# A nanobody against ribosomal RNA small subunit methyltransferase J

The starting design is a nanobody that sits across a short helix and its flanking loops on ribosomal RNA small subunit methyltransferase J from Cellvibrionales. All structures and binding effects here are computed estimates that still need experimental testing.

Target: MQLAVTAADESHVPAAEALADALAIPYLGVTPEKFINQYPFILRRGDMLQLCATGRKAPGPVGVDFVSGAAAHRRKYGGGKGQQIAKAAGIRSGFYPRIVDATAGLGRDAFVLASLGSEVRMLERNPVVYALLEDGVRRLRQAAEMDRELGPIAERLVLEPRVDSAVAWLAAQEQESIPVIYLDPMFPSRDKSAKVKKEMVAFHEIVGSDEDADGLLEPACAACYYRTVVKRPRLAPDLNGQAPSLRFEGKSGRFDIYTRHGIPG

Starting nanobody: QVQLQESGGGLVQPGGSLRLSCAASGDLSNIKAEGWYRQSPGKQRELVATITSSGLIAHVYSVKGRFTISRENAKNAWYLQMNSLKPEDTGVYYCHAAFKKKGKSWGQGTQVTVSS

This is the structural model for those sequences.
């Protein structure tokens, strides 16, 4: 797939050139995102790094924005979505286990978990996704200097340096050394029917083939102390063909839970 | 009890090479992975490279293609060959052993300094 970097304006040219060099992809200069037709996707270096599909009817750009997400999170997490993921991870009043998100993606679930009170350490192998996520974490930390609500969240959300194998990373961990491991591997669904999903289509095309998702389960289960949580589409087969201990169905999918030790209390 | 001792650190110019060695002694039967970590000033200790007992290898991307982890079971040793060194590789490098059961072991650390 063809991908190139642009700068949003002259002030971002050095960062855009550095990014293009680091990713070994072309730099196309200062160009509006909507007028680059030779590449189906561009990474646009502005204040926020964004992955932009090109073309007349392209969906909106994809970027990691934890700062606006924090405001939305505050308004929503007296509600249901935080309760489902918290239940799956074993988070509750007085108990905030440390979590490794071994397939962090754009960091959406990791951010929710960190907002709920758990320290979350993120792994992401894909260089483009990692660049977007790193930019999001950087901007969150900058905003946290001026926003008391963001400080604790920013401290709890840690991005690991990018490694070339999450499977090997997990396999190298001491047995039962990580309270909770969270996996959201690439699911097979290709729903192209809704405009709201256009940003996800661009993301899936960039993520492409990756490390064998089934291979994550055994090392994760060995490394976790309490549980490994796997987020799945509702109808997806069990990861690695292994039946979970527990299954929680949510509105947008399900959580398959592989337990080792009981949660305290 | 497993004791680890690093050697091979030092001062080198950019573009140069170093080979770090980790010698292990004691009961090694419970090791499931050997590795190298580093700590740069003001940063947390981070994985550089690891090799599992089954031979699965991971490198942090910033060193991939430049650093190579290897293991010599007959000598109870593992190595980090570091080529094309850059100033950002400067830090304290630690060898590490992770165990199949609870526990792990660290070396004392060896300084690697890459300066122009």
């Amino acid at each position: 797939m063809q991908l190139a970097v642009t700068a949003a304006d002259e002030s971002h040219v050095p960062a855009a050139e550095a990014l293009a060099d680091a990713l070994a992809i072309p730099y196309l200069g200062v160009t509006p995102e909507k007028f680059i037709n030779q590449y189906p996707f561009i990474l646009r270096r502005g204040d926020m790094l964004q992955l932009c599909a090109t073309g007349r009817k392209a969906p909106g750009p994809v970027g990691v924005d934890f700062v606006s997400g924090a405001a939305a999170h505050r308004r929503k997490y007296g509600g249901g979505k935080g309760q489902q993921i918290a239940k799956a991870a074993g988070i509750r009043s007085g108990f905030y286990p440390r979590i490794v998100d071994a397939t962090a993606g754009l960091g959406r679930d990791a951010f929710v978990l960190a907002s709920l009170g758990s320290e979350v350490r993120m792994l992401e192998r894909n260089p483009v996704v990692y660049a977007l996520l790193e930019d999001g974490v950087r901007r969150l930390r900058q905003a946290a200097e001026m926003d008391r609500e963001l400080g604790p969240i920013a401290e709890r959300l840690v991005l690991e340096p990018r490694v070339d194998s999450a499977v090997a990373w997990l396999a190298a961990q001491e047995q039962e050394s990580i309270p909770v491991i969270y996996l959201d591997p690439m699911f097979p669904s290709r729903d192209k029917s809704a405009k709201v999903k256009k940003e996800m289509v661009a993301f899936h095309e960039i993520v492409g083939s990756d490390e064998d998702a089934d291979g994550l389960l055994e090392p994760a289960c060995a490394a976790c102390y309490y549980r490994t949580v796997v987020k799945r589409p509702r109808l997806a087969p069990d990861l690695n063909g292994q039946a979970p201990s527990l299954r929680f169905e949510g509105k947008s999918g399900r959580f398959d839970i592989y337990t080792r030790h009981g949660i305290p209390g | 009890q497993v004791q680890l001792q690093e050697s091979g650190g030092g001062l080198v110019q950019p573009g140069g090479s170093l080979r770090l060695s980790c010698a292990a002694s004691g009961d090694l039967s419970n090791i499931k992975a050997e590795g190298w970590y580093r700590q740069s000033p003001g940063k947390q200790r981070e994985l550089v490279a690891t090799i599992t007992s089954s031979g699965l290898i991971a490198h942090v991307y910033s060193v991939k293609g430049r650093f190579t982890i290897s293991r010599e079971n007959a000598k109870n040793a593992w190595y980090l060959q570091m080529n094309s060194l850059k100033p950002e590789d400067t830090g304290v490098y630690y060898c590490h052993a992770a165990f199949k059961k609870k526990g792990k072991s660290w070396g004392q650390g060896t300084q690697v300094t890459v300066s122009s």

Numbering is sequential along each chain, not by an antibody scheme. The binder's Ala33, Thr50 and Leu56 rest on the target helix, Val167 to Ala172. Binder His59 and Tyr61 pair backbones with target Asp164 and Arg162, while binder Lys64 forms a salt bridge with Asp164. Beyond the helix, CDR1 and CDR3 reach target Gln173 and Glu174.

Each mutant is built on and compared with the template, the best design so far. Replacements are always in the binder.

## CDR2 and CDR3 around the helix

The first mutant combines p.Leu56Ile and p.Ile57Leu. Leu56 packs against target Val167 and Ala168, while Ile57 grazes Asp164, Ser165 and Ala168. Our model estimates that the pair leaves binding about unchanged, so the template stays. Both new residues touch lightly, and packing gained elsewhere may offset hydrogen bonds lost by binder Lys32 and His59.

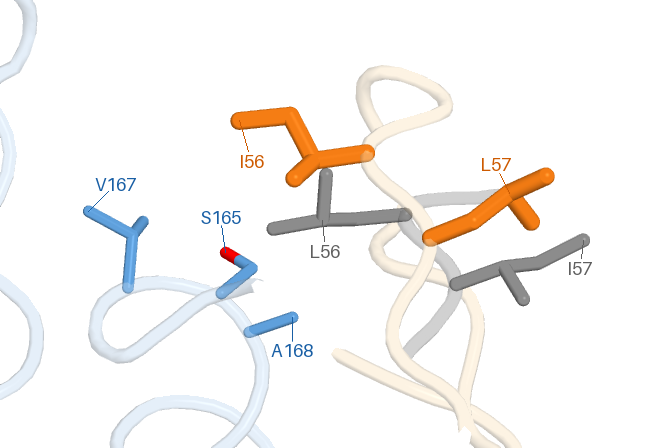
Replacements p.Leu56Ile and p.Ile57Leu near Ser165, Val167 and Ala168, with old side chains gray, new ones orange and target residues blue. In every panel, a dashed line is a polar contact in that particular model; the text goes by what most predictions agree on, which may be fewer bonds.

In CDR3, p.Gly103Pro replaces a glycine whose backbone hydrogen-bonds to target Glu174. In a word, the prediction is better, and by a wide margin, so this becomes the template. Pro103 only brushes Glu174, but binder Tyr37 gains a hydrogen bond to Gln173, and binder Ala33 and Leu47 pack on Ala171 and Trp169. Proline restricts the backbone and may hold the loop in a shape that seats the whole binder better.

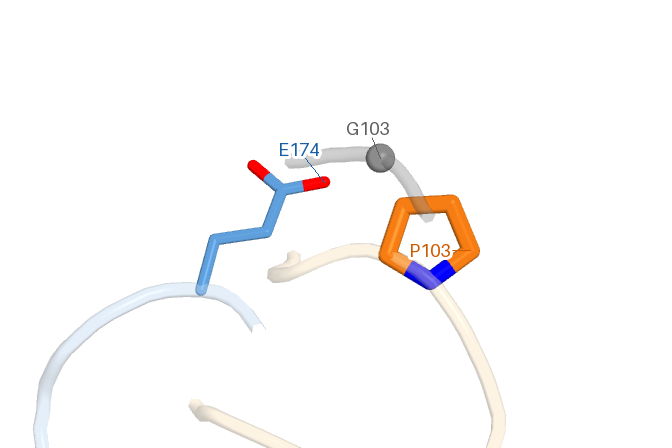
Replacement p.Gly103Pro beside target Glu174.

Next door, p.Lys104Glu changes a lysine that hydrogen-bonds to the backbone of target Ala172 and packs on Glu174. My read on the prediction is probably no real difference, and the template stays. Glu104 loses the Ala172 bond and brings like charges together, but its backbone bonds to Glu174, which may compensate.

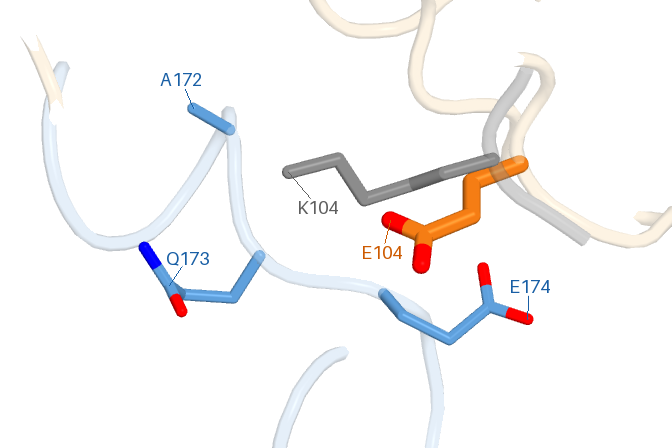
Replacement p.Lys104Glu with target Ala172, Gln173 and Glu174.

The next mutant pairs p.Ile57Glu with p.Lys101Gly, at residues that lightly touch target Asp164 and Gln175, respectively. It is a stronger predicted binder and becomes the template. Glu57 remains peripheral, while the Gly101 backbone hydrogen-bonds to Gln175. Glycine's flexibility may permit that bond, though either replacement could account for the gain.

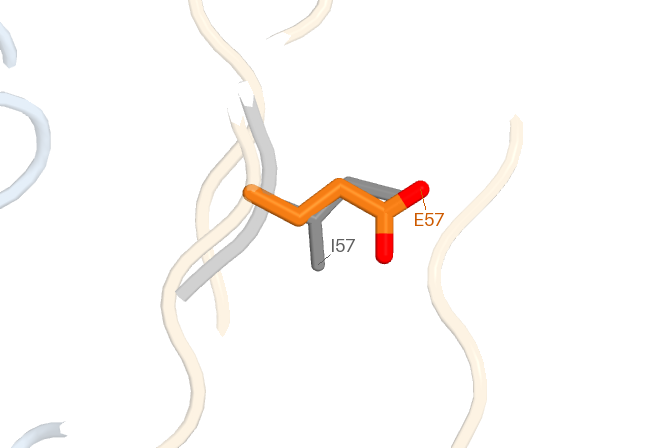
Replacement p.Ile57Glu, with no target residue close enough to draw.

With p.Lys104His, the lysine contacting target Ala172 and Glu174 becomes a ring. Versus the template, this is predicted to be a much weaker binder, and it is dropped. His104 packs on Gln173 and Glu174 and bonds to the latter through its backbone, but binder Ala33 loses its packing on the helix. Glutamate also gave up the Ala172 bond without harm, so the ring's shape is a likelier problem than that loss.

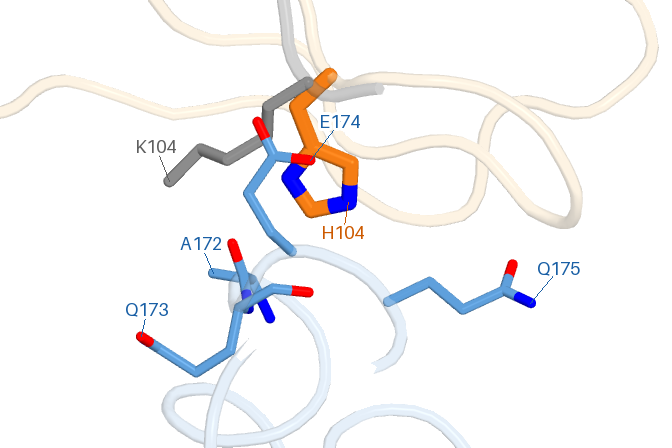
Replacement p.Lys104His with target Ala172 through Gln175.

Back in CDR2, p.Leu56Gln and p.Ala58Val alter residues packed on target Val167 and Ala168, and on Ser165, respectively. Our model estimates sharply diminished binding, so the template stays. No reliable pose emerges. Glutamine may suit the nonpolar patch poorly, or branched valine may crowd Ser165.

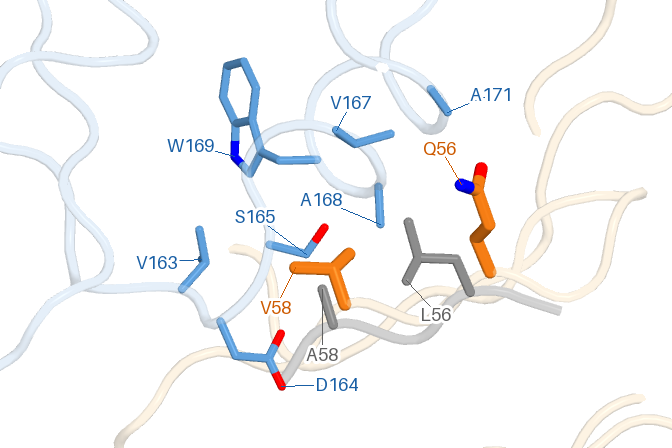
Replacements p.Leu56Gln and p.Ala58Val near target Ser165, Val167 and Ala168.

## The Gln175 edge and the helix face

Replacement p.Phe99His changes a CDR3 residue that just reaches target Gln175. The predicted outcome, in a word, is worse, and phenylalanine stays. His99 makes the same faint contact, while binder Tyr37 loses its bond to Gln173. These contacts do not clearly explain the decline.

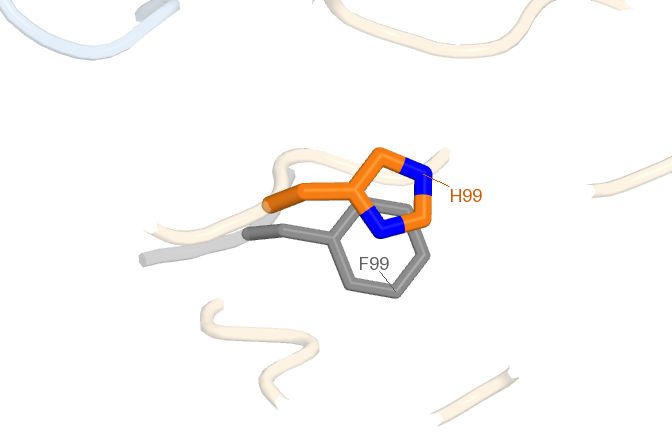
Replacement p.Phe99His, with no target residue close enough to draw.

Another mutant joins p.Ala33Val and p.Lys102Asp. Ala33 lies against target Ala171 and Ala172, and Lys102 skims Gln175. My read is probably a large loss in predicted affinity, so neither is kept. The model cannot place this mutant confidently. Valine may be too bulky where alanines meet, or aspartate may be unwelcome near target Glu174.

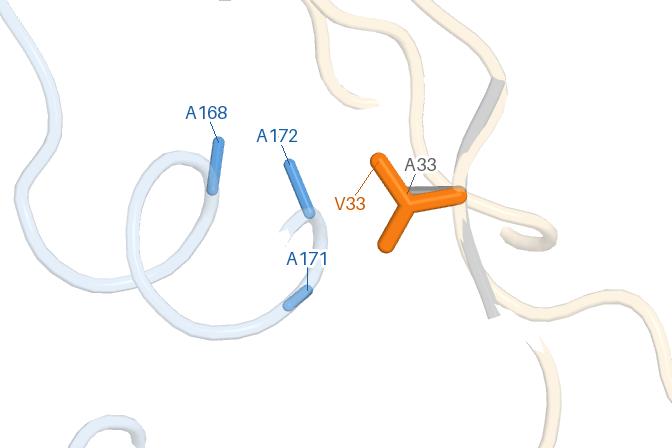
Replacement p.Ala33Val, laid onto the earlier design's pose, with target Ala168, Ala171 and Ala172.

Next, p.Leu56Trp and p.His59Tyr change the leucine on target Val167 and Ala168 and the histidine whose backbone bonds to Asp164. As a variant of the template, this is a far weaker predicted binder and is set aside. It has no dependable pose, perhaps because one or both larger rings disturb the fit of CDR2.

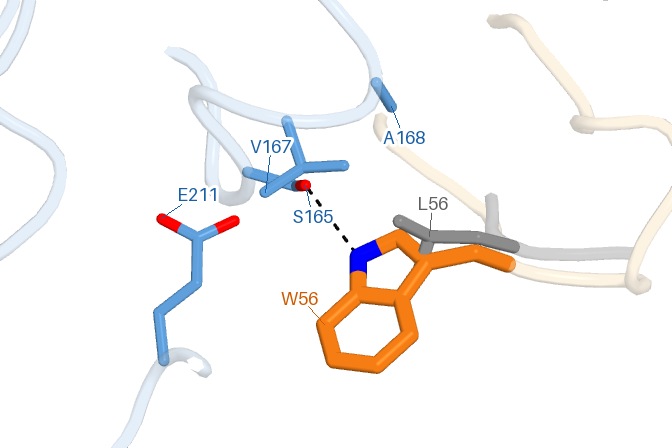
Replacement p.Leu56Trp with target Ser165, Val167, Ala168 and Glu211.

The following mutant carries p.Leu56Ile and p.Lys100Tyr. Leu56 again starts on target Val167 and Ala168, while Lys100 has only a glancing contact with Gln175. Versus the template, it is probably the stronger binder in the model, and both replacements carry forward.

Ile56 touches lightly, whereas Tyr100 hydrogen-bonds to target Glu218 and packs on Glu218 and Ala222. Tyrosine suits such a mixed surface, offering a ring for packing and a hydroxyl for the carboxylate. This new contact plausibly explains the gain, although p.Lys100Tyr is never tested alone.

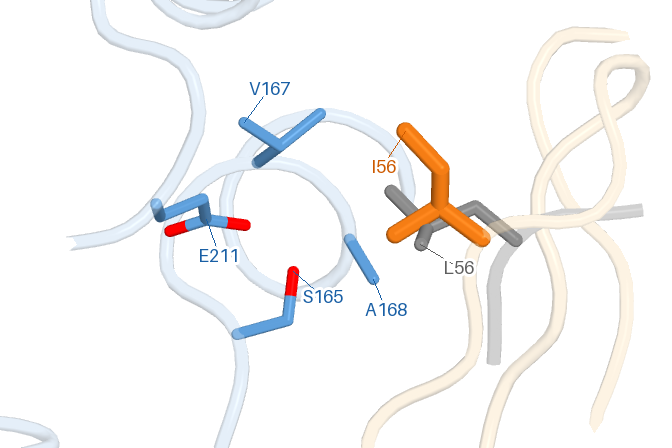
Replacement p.Leu56Ile with target Ser165, Val167, Ala168 and Glu211.

## The Glu174 and Asp164 loops

Now p.Leu28Met accompanies p.Lys104Glu. Leu28 has no steady target contact, and Lys104 engages target Ala172 and Glu174. Our model estimates essentially unchanged binding, so the template stands. Met28 also makes no steady contact. Glu104 keeps the backbone bond and packing with Glu174, and binder Lys102 gains a backbone bond to Gln175.

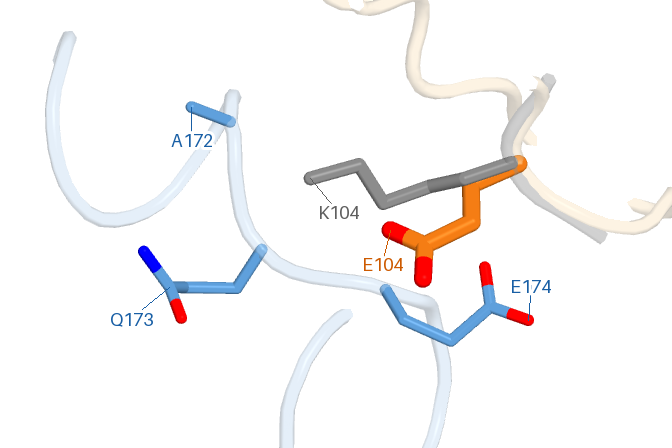
Replacement p.Lys104Glu with target Ala172, Gln173 and Glu174.

Replacements p.Ala58Leu and p.His59Lys act on the residues that pack on target Ser165 and bond to Asp164. Summed up in a word, the prediction is neutral, and neither is kept. Leu58 spreads over Val163, Ser165, Ala168 and Trp169, while Lys59 still bonds to Asp164 but loses the backbone pairing. Extra packing may balance that loss.

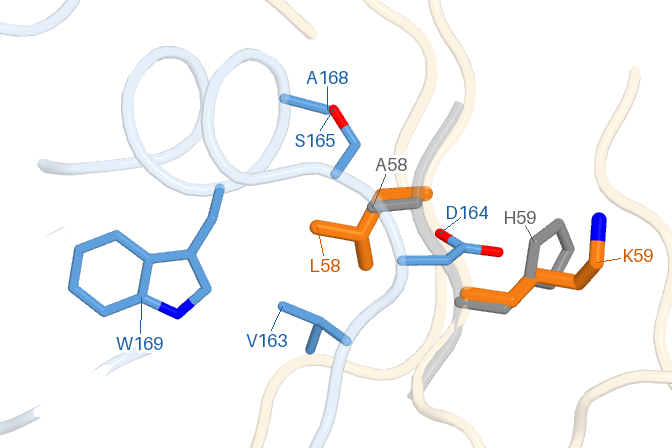
Replacements p.Ala58Leu and p.His59Lys with target Val163, Asp164, Ser165, Ala168 and Trp169.

The pair p.Thr52Phe and p.Ala58Ser changes small residues resting on target Ala168 and Ser165. My read is a steep drop in predicted affinity, leaving the template in place. No convincing pose is found. Phenylalanine may not fit against the helix, but serine's part cannot be separated out.

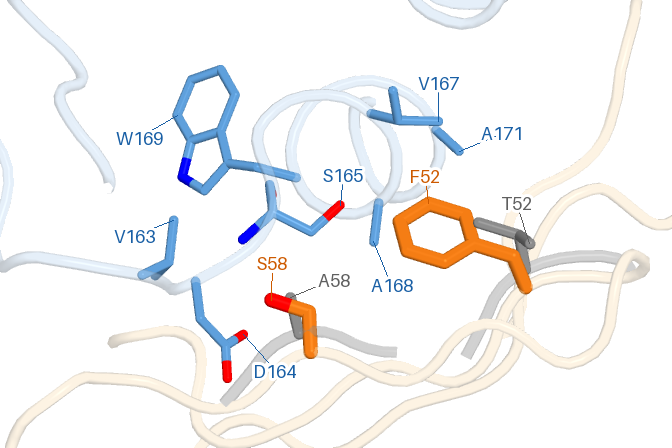
Replacements p.Thr52Phe and p.Ala58Ser, laid onto the earlier design's pose, near target Ser165 and Ala168.

On this template, p.Lys104Glu is also tried alone, again replacing the lysine on target Ala172 and Glu174. It is predicted to be an about equally effective binder, so lysine stays. The Glu174 backbone bond and packing persist despite the like charges, suggesting that positive charge is dispensable here.

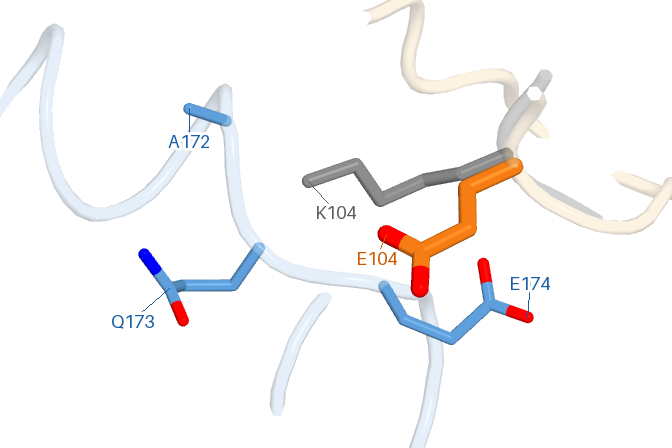
Replacement p.Lys104Glu with target Ala172, Gln173 and Glu174.

Replacements p.Ala58Thr and p.Tyr100His change the alanine on target Ser165 and the tyrosine on Glu218 and Ala222. Versus the template, this is a much weaker predicted binder and is dropped. Thr58 hydrogen-bonds to Asp164 and Ser165, but binder His59 loses its backbone pairing. The shorter His100 misses Glu218 and only grazes Gln175 and Ala222. Either disruption could outweigh the new bonds.

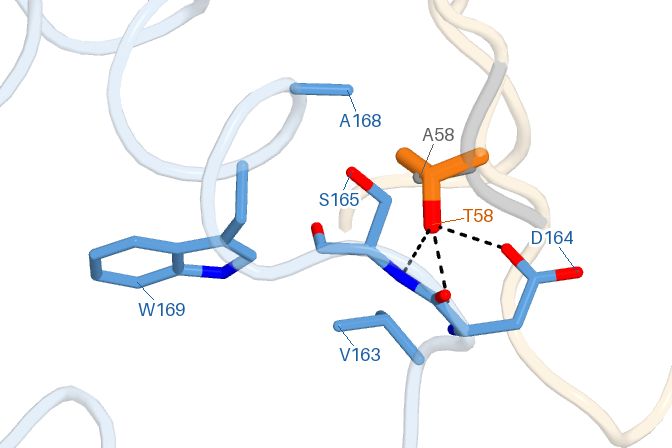
Replacement p.Ala58Thr with target Val163, Asp164, Ser165, Ala168 and Trp169.

## What the target wants

The best design carries p.Leu56Ile, p.Ile57Glu, p.Lys100Tyr, p.Lys101Gly and p.Gly103Pro. It is predicted to bind far better than the start, with a confidently modelled interface.

Final nanobody: QVQLQESGGGLVQPGGSLRLSCAASGDLSNIKAEGWYRQSPGKQRELVATITSSGIEAHVYSVKGRFTISRENAKNAWYLQMNSLKPEDTGVYYCHAAFYGKPKSWGQGTQVTVSS

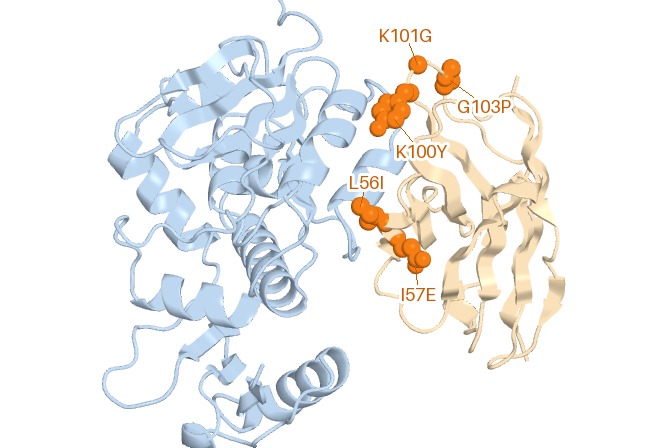
The final complex, with the target pale blue, the binder pale orange and side chains that differ from the start as orange spheres.

The predictions favor small binder residues, Ala33, Thr50, Thr52 and Ala98, against the target's alanine-rich helix face, with leucine or isoleucine at 56 on its edge. They retain the backbone pairing of binder His59 and Tyr61 with target Asp164 and Arg162, and the Lys64 salt bridge.

In CDR3, they favor proline at 103, the clearest single gain, and phenylalanine over histidine at 99. With less certain individual credit, they favor Tyr100 reaching target Glu218 and Ala222, and Gly101 bonding to Gln175. Position 104 accepts lysine or glutamate but disfavors histidine.

The predictions also caution against added bulk at binder positions 33, 52 and 56, and against valine, serine or threonine at 58, although each of these was tried only alongside another replacement.